The target is a VRR-NUC domain-containing protein from Actinomycetes, and the sequence used here may be just one domain of it. Its binding site spans helices, strands and loops, mixing aromatic and aliphatic side chains with several lysines and arginines.

Target sequence: MVVVEEVTVVRAEEYAQMMAAGMSEDDFQRQVERLAESLGWKVYHTHDSRRSHRGWPDLVLGRRGRVLFRELKTMQGRTTPDQKKWLELLNAAGHDAAVWRPVQWFDRTIERELT

The starting design is a 68-residue minibinder: SKEKEKLIKDISDFILMFLDIVERDAEEAEEAGDDLSEEEAENDRLFMEFLRRIALSLYKMKLAIMNQ

This is the structural model for those sequences.
């Protein structure tokens, strides 16, 4: 029983890594947006604004008094110093700011955070 | 210092982004009018309130930096 469950978890993690490695940032963003909107979140893209600055988190997501700041990266993408600075600033101010990567889409972590 | 001034400016611009989001959301809600359900309208009010609170928290942080 335990061995079967551990093997199943390992295969799911391997599957998530395989699928995540090939996901483009644009595809990742679209999937996250579609899910968030279907669950009743308002989604704002900071980079659609002409005010946007280097390092601002890509997305601001809001639902029922919860607000999330999320930087979206491919599996290969690196968090720049400016991006890290803004995430740290927001967290120091008591807000929920983090990085999401496609592996978290495929292992359903993002779905659980939005639910 | 120039680093302090840049940080103050960067926070100010980020605050302005939140206010822009609030304004855009209010315009969308006004256009929707009576088409919003009670739950949708309440969710919208809570979202805007929370964004204003975030802007206020960042403004307080900006003032603290300015007084160093």
């Amino acid at each position: 029983m335990v061995v079967v469950e551990e093997v199943t978890v390992v295969r799911a993690e391997e599957y998530a890594q395989m699928m995540a490695a090939g996901m483009s940032e644009d595809d990742f963003q679209r999937q996250v947006e579609r899910l968030a909107e279907s669950l009743g979140w308002k989604v704002y893209h900071t980079h659609d604004s002409r005010r946007s600055h280097r390092g601002w988190p890509d997305l601001v997501l809001g639902r029922r008094g919860r607000v999330l700041f999320r930087e979206l990266k491919t599996m290969q993408g690196r968090t720049t110093p400016d991006q890290k600075k803004w995430l740290e600033l927001l967290n120091a101010a008591g807000h929920d700011a983090a990085v999401w990567r496609p592996v978290q889409w495929f292992d359903r972590t993002i779905e659980r955070e939005l639910t | 210092s120039k680093e302090k001034e840049k940080l103050i400016k960067d926070i100010s611009d980020f605050i302005l982004m939140f206010l822009d989001i609030v304004e855009r959301d209010a315009e969308e809600a006004e256009e929707a009018g009576d088409d919003l359900s009670e739950e949708e309208a309440e969710n919208d009010r809570l979202f805007m309130e929370f964004l204003r609170r975030i802007a206020l928290s960042l403004y307080k942080m900006k003032l603290a930096i300015m007084n160093q």

The binder meets the site with two helices. Helix 1 runs from the target's K85 and W86, past W56 and R51, to Y44 and K42. Helix 2 lies along the target's R64, V67, H95 and A93. All structures and binding changes here are computed predictions, not measurements. Each variant makes one substitution in the parent sequence, meaning the best binder up to that point.

D10->K on the target: probable impairment, and a large one. In the parent sequence, this helix 1 aspartate forms a salt bridge with the target's K85 and rests against its W86. The lysine variant cannot be placed reliably, so its contacts are unknown, but trading an attraction to K85 for a repulsion is a plausible cause.

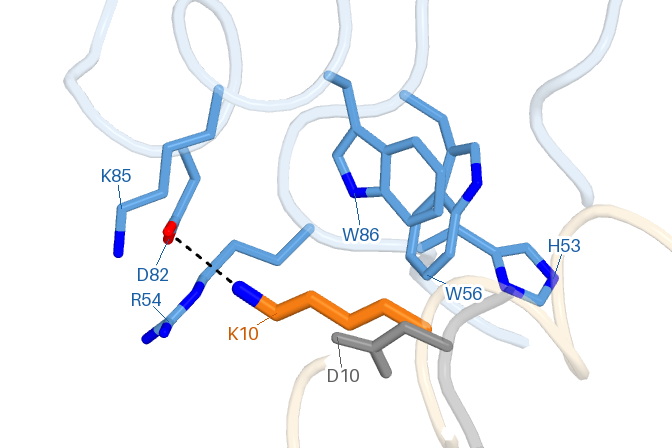
Binder D10->K, with the old side chain in gray, the new one in orange, and target residues H53, R54, W56, D82, K85 and W86 in blue. Dashes in these pictures mark polar contacts in a single prediction; the discussion ignores those that don't recur across predictions.

The binding outlook for F14->I is likely negative. The phenylalanine reaches from helix 1 into a cluster formed by the target's W56, P57, F69, W86 and L90. No dependable complex emerges with isoleucine. It is also hydrophobic, but presumably too short to cover what the ring does.

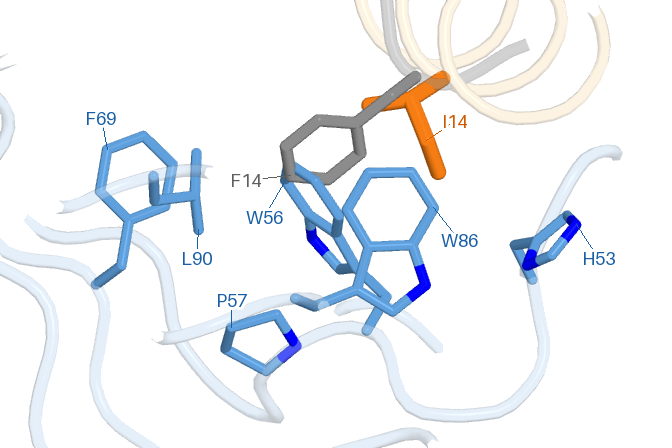
Binder F14->I among target residues H53, W56, P57, F69, W86 and L90.

From what the model says, L16->E likely diminishes binding. The leucine, on helix 1, lies against the target's R51. Glutamate might seem a natural partner for arginine, yet this variant's position on the target is uncertain. Arginine also has a hydrocarbon stem, which may be better served here by a nonpolar neighbor.

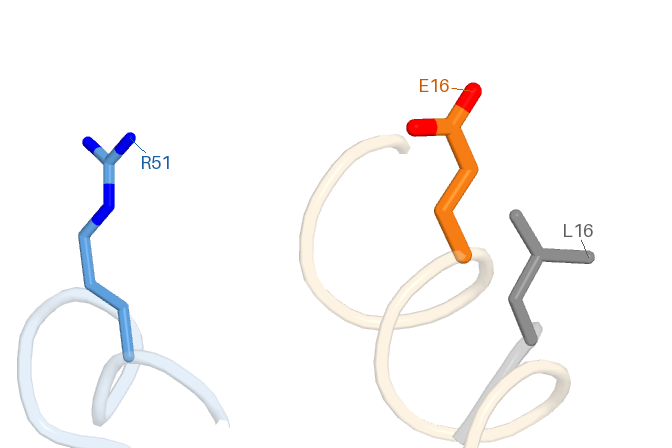
Binder L16->E beside the target's R51.

With D25->I, the resulting design is predicted to bind much more tightly than the parent sequence. The helix 1 aspartate makes a salt bridge with the target's K42, which isoleucine gives up to lean on the target's Y44. Farther along the helix, binder D10 gains a hydrogen bond to target H53, and binder M17 meets target S49. Covering the tyrosine ring may be worth more than the charge pair, though the other adjustments could contribute. I25 is carried forward.

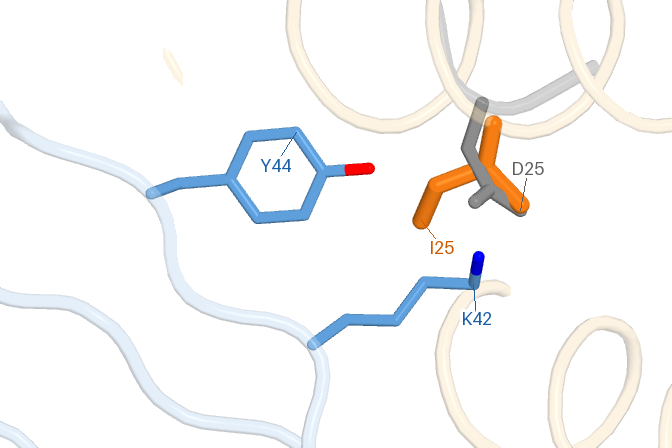
Binder D25->I with the target's K42 and Y44.

D10->E makes predicted binding stronger. In the current parent sequence, the aspartate hydrogen-bonds to the target's H53 and touches its W86. Glutamate stays against H53 and forms a salt bridge with the target's K85, probably helped by the reach of its extra carbon. Although a salt bridge between binder D20 and target R50 disappears, E10 joins the parent sequence.

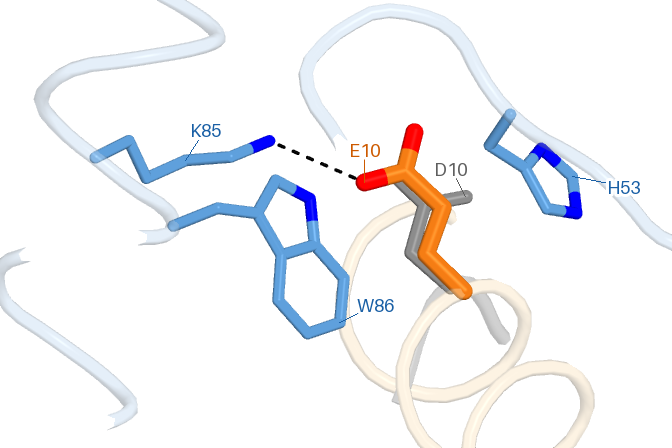
Binder D10->E with the target's H53, K85 and W86.

For N43->D, the modelled consequence is that binding worsens sharply. This helix 2 asparagine sits against the target's R64 and hydrogen-bonds to it, whereas aspartate only grazes the target's K42 and R64. Binder L46 also loses target R64, and binder I25 loses target Y44. Asparagine's amide can donate a hydrogen bond and a carboxylate cannot, which may explain why an acid fares poorly even beside positive charges.

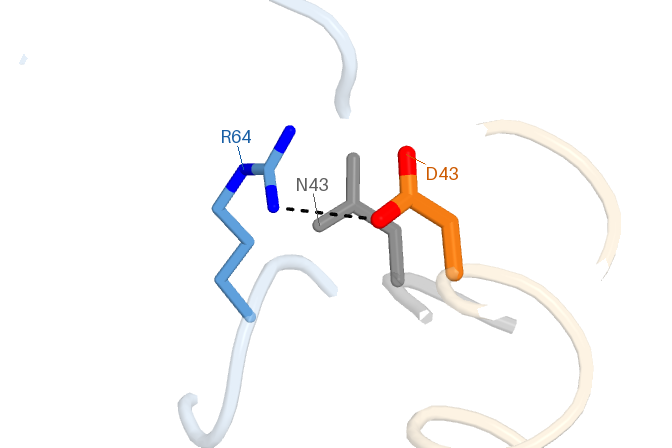
Binder N43->D next to the target's R64.

F14->Y on the target: probable severe impairment. Tyrosine keeps the ring's contacts with the target's W56, W86 and L90 but loses its F69. Binder I11 and L58 also come away from target L89 and L90, respectively, despite some new packing elsewhere. The added hydroxyl is likely hard to accommodate in such nonpolar surroundings.

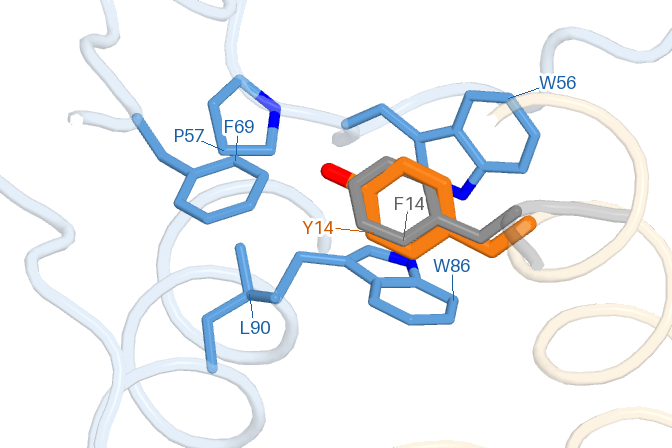
Binder F14->Y among target residues W56, P57, F69, W86 and L90.

For I54->W, the predicted binding outlook is strongly negative. The isoleucine on helix 2 fits against the target's V67, F69 and H95. The tryptophan variant yields no trustworthy arrangement to inspect, but a reasonable inference is that its double ring is too bulky for the space.

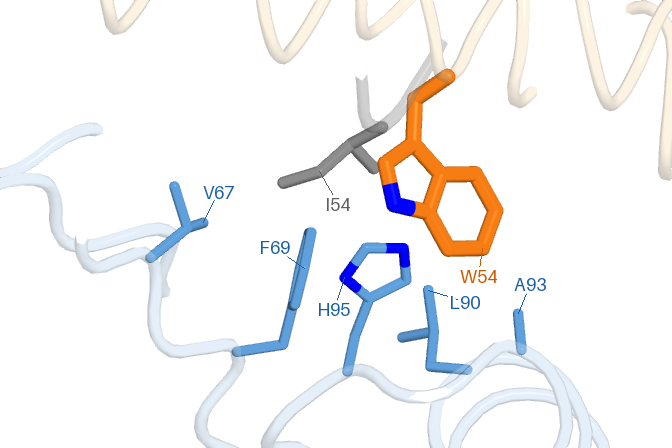
Binder I54->W with target residues V67, F69, L90, A93 and H95.

According to the model, F14->I, now in a parent sequence carrying E10 and I25, likely diminishes binding a great deal. This time there are contacts to compare. Isoleucine keeps the target's W56 and W86 and picks up its H53, but no longer reaches its F69 or L90. Binder D13 also loses its hydrogen bond to target H53. This supports the idea that spanning the cluster takes the length of a phenyl ring.

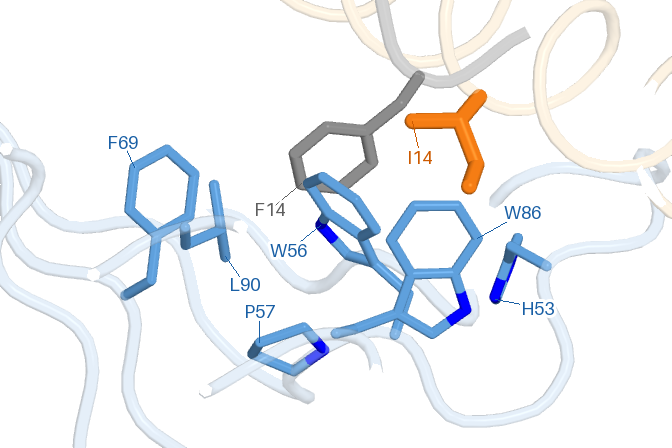
Binder F14->I surrounded by the target's H53, W56, P57, F69, W86 and L90.

When E10->R is evaluated, the expected result is a far looser binder than the parent sequence. Glutamate's salt bridge with the target's K85 and contact with its H53 give way to a salt bridge with target D82 and packing against target W86. Binder F14 also slips off target F69. The new charge pair apparently cannot compensate, and together with the lysine variant, this suggests that a positive charge is unwelcome so near K85.

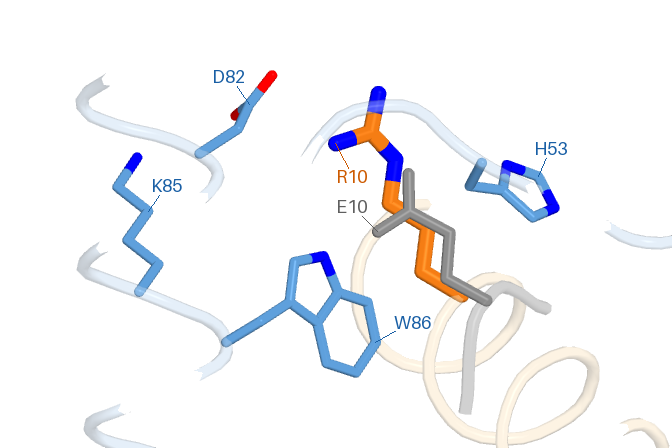
Binder E10->R with the target's H53, D82, K85 and W86.

S57->E on the target: probably a wash. Serine and glutamate both hydrogen-bond from helix 2 to the target's H95, and gains elsewhere in the interface come with losses. Either polar side chain seems able to do this job, and the parent sequence keeps its serine.

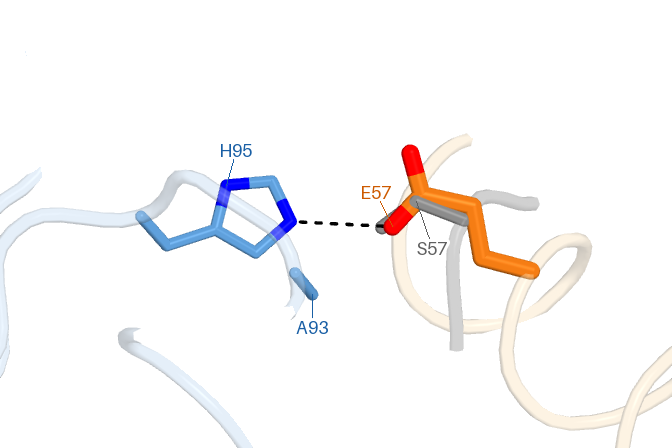
Binder S57->E near the target's A93 and H95.

The binding outlook for D13->E is likely neutral. On helix 1, aspartate nestles among the target's R51, H53 and W56 and hydrogen-bonds to the histidine. Glutamate still touches H53 but exchanges that hydrogen bond for a salt bridge with R51. The trade appears to be about even, so D13 stays.

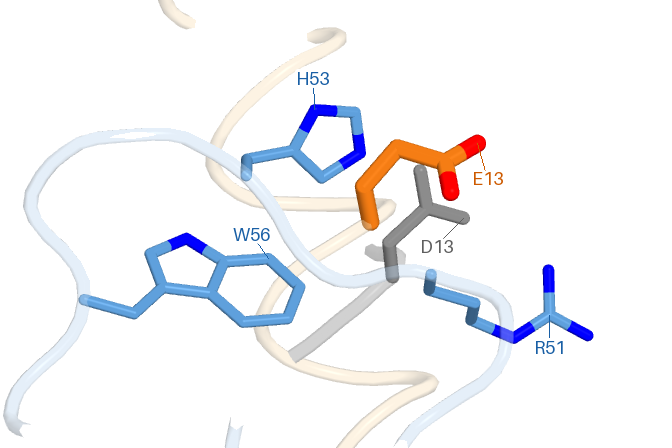
Binder D13->E with the target's R51, H53 and W56.

The model indicates that I21->W likely weakens binding substantially. The helix 1 isoleucine rests on the target's Y44, while tryptophan spreads across its K42, Y44 and V60. Toward the start of the helix, however, binder E10 and D13 lose interactions with target H53, and binder I11 leaves target L89. The big ring may shift the whole helix, so that more contact locally costs contact farther away.

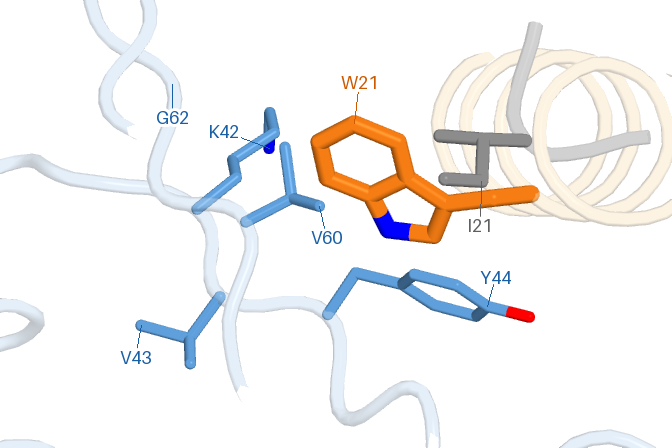
Binder I21->W with target residues K42, V43, Y44, V60 and G62.

With F18->Y, the computed result is a much looser binder than the parent sequence. Both rings reach from helix 1 to the target's F69, and binder E28 even gains a salt bridge with target K42, so the contacts do not explain the drop. One possibility is the cost of burying a hydroxyl with no hydrogen-bonding partner.

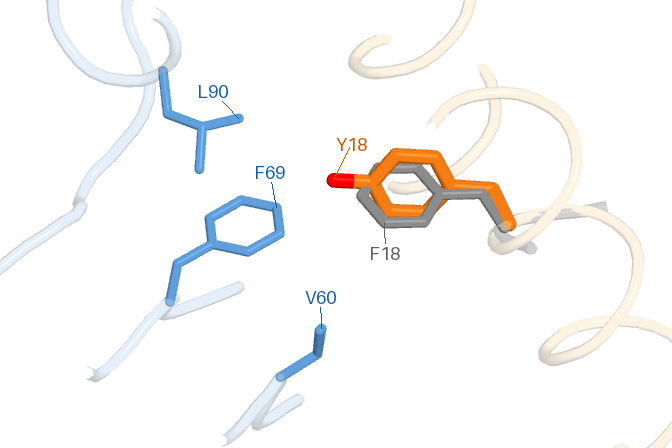
Binder F18->Y with the target's V60, F69 and L90.

L16->Q is predicted to make binding much weaker. Glutamine lies against the target's R51, as leucine does. Elsewhere, binder L58 loses target L90, while binder F18 and F50 gain target V60 and V67, respectively, which offers no clear explanation. Since both glutamate and uncharged glutamine fare poorly here, leucine's nonpolar surface is probably what matters.

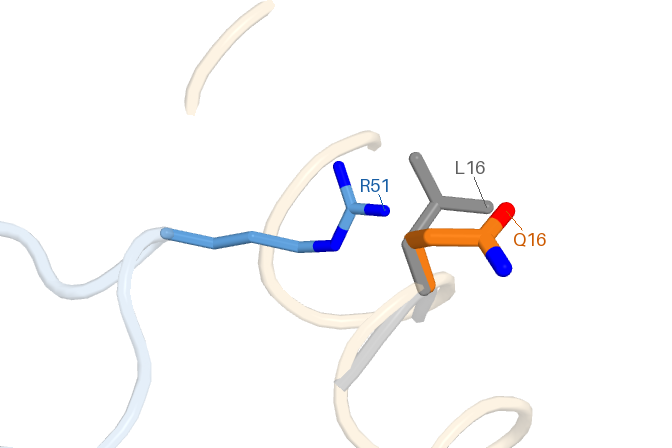
Binder L16->Q beside the target's R51.

For F18->L, the modelled consequence is that binding improves greatly. Leucine preserves the contact with the target's F69. Meanwhile, binder E10 gains a hydrogen bond to target W86, binder I21 reaches target V60, and binder E28 pairs with target K42. That salt bridge also appears with tyrosine at this position, so it is unlikely to be the whole reason. A smaller side chain that is still nonpolar may let helix 1 settle more snugly. L18 is carried forward.

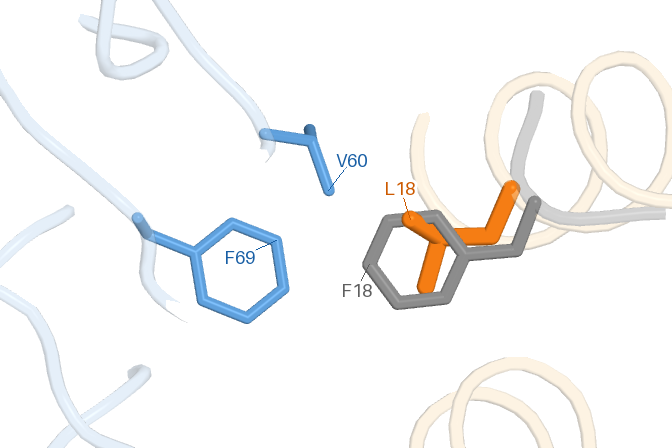
Binder F18->L with the target's V60 and F69.

F50->A on the target: a probable wash. The helix 2 phenylalanine lies over the target's G65, while alanine only brushes its G65 and V67. Binder D20 loses its salt bridge with target R51, and binder E10 adds packing against target W86. Removing the entire ring changes so little overall that it seems to contribute little to binding. The parent sequence retains F50.

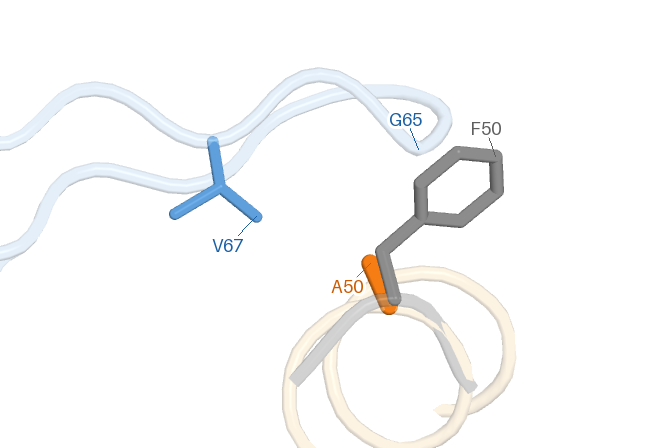
Binder F50->A near the target's G65 and V67.

For R52->E, the binding outlook is likely neutral. Neither side chain at this helix 2 position makes a lasting contact with the target, which probably explains why reversing the charge is tolerated. A salt bridge appears between binder E39 and target R64 without evident benefit, and the substitution is not kept.

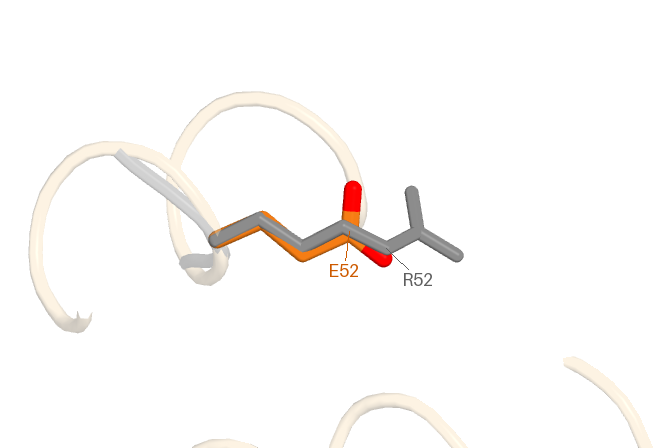
Binder R52->E, with no target residue close enough to be drawn.

The best design in the series combines D10->E, F18->L and D25->I, all on helix 1. Its interface is modelled with confidence, and it is predicted to bind far better than the starting design.

Final sequence: SKEKEKLIKEISDFILMLLDIVERIAEEAEEAGDDLSEEEAENDRLFMEFLRRIALSLYKMKLAIMNQ

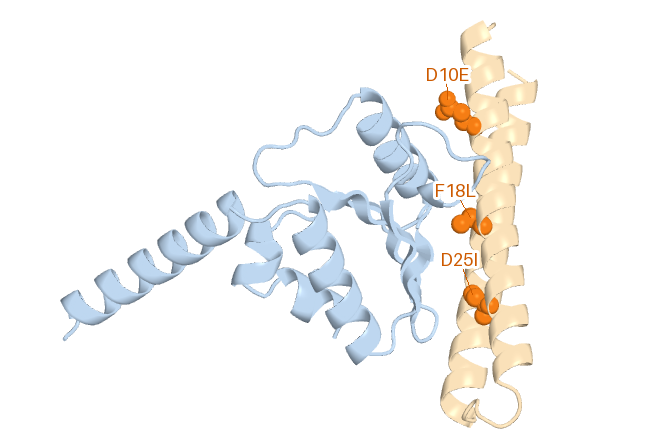
The whole final complex, with the target in pale blue, the binder in pale orange, and side chains that differ from the start as orange spheres.

Against this target, the predictions favor a helix 1 with nonpolar side chains of well-matched size. Binder position 14 does best as phenylalanine, spanning the target's W56, F69, W86 and L90. Leucine is preferred at binder position 18, against target F69, and at position 16, against target R51. Isoleucines at binder positions 21 and 25 cover the target's Y44. Binder position 10 calls for an acid, preferably glutamate, to pair with the target's K85.

On helix 2, the predictions favor asparagine at binder position 43, which hydrogen-bonds to the backbone of the target's G40 and R64 in the final complex, and isoleucine at position 54, against the target's V67, F69 and H95. Binder F47 also packs broadly across the target's strands, though no variant tests it. Binder positions 13, 50, 52 and 57 tolerate the substitutions tried. The changes to avoid in the binder are a positive charge at 10, isoleucine at 14, tyrosine at 14 or 18, a polar side chain at 16, aspartate at 43, and tryptophan at 21 or 54.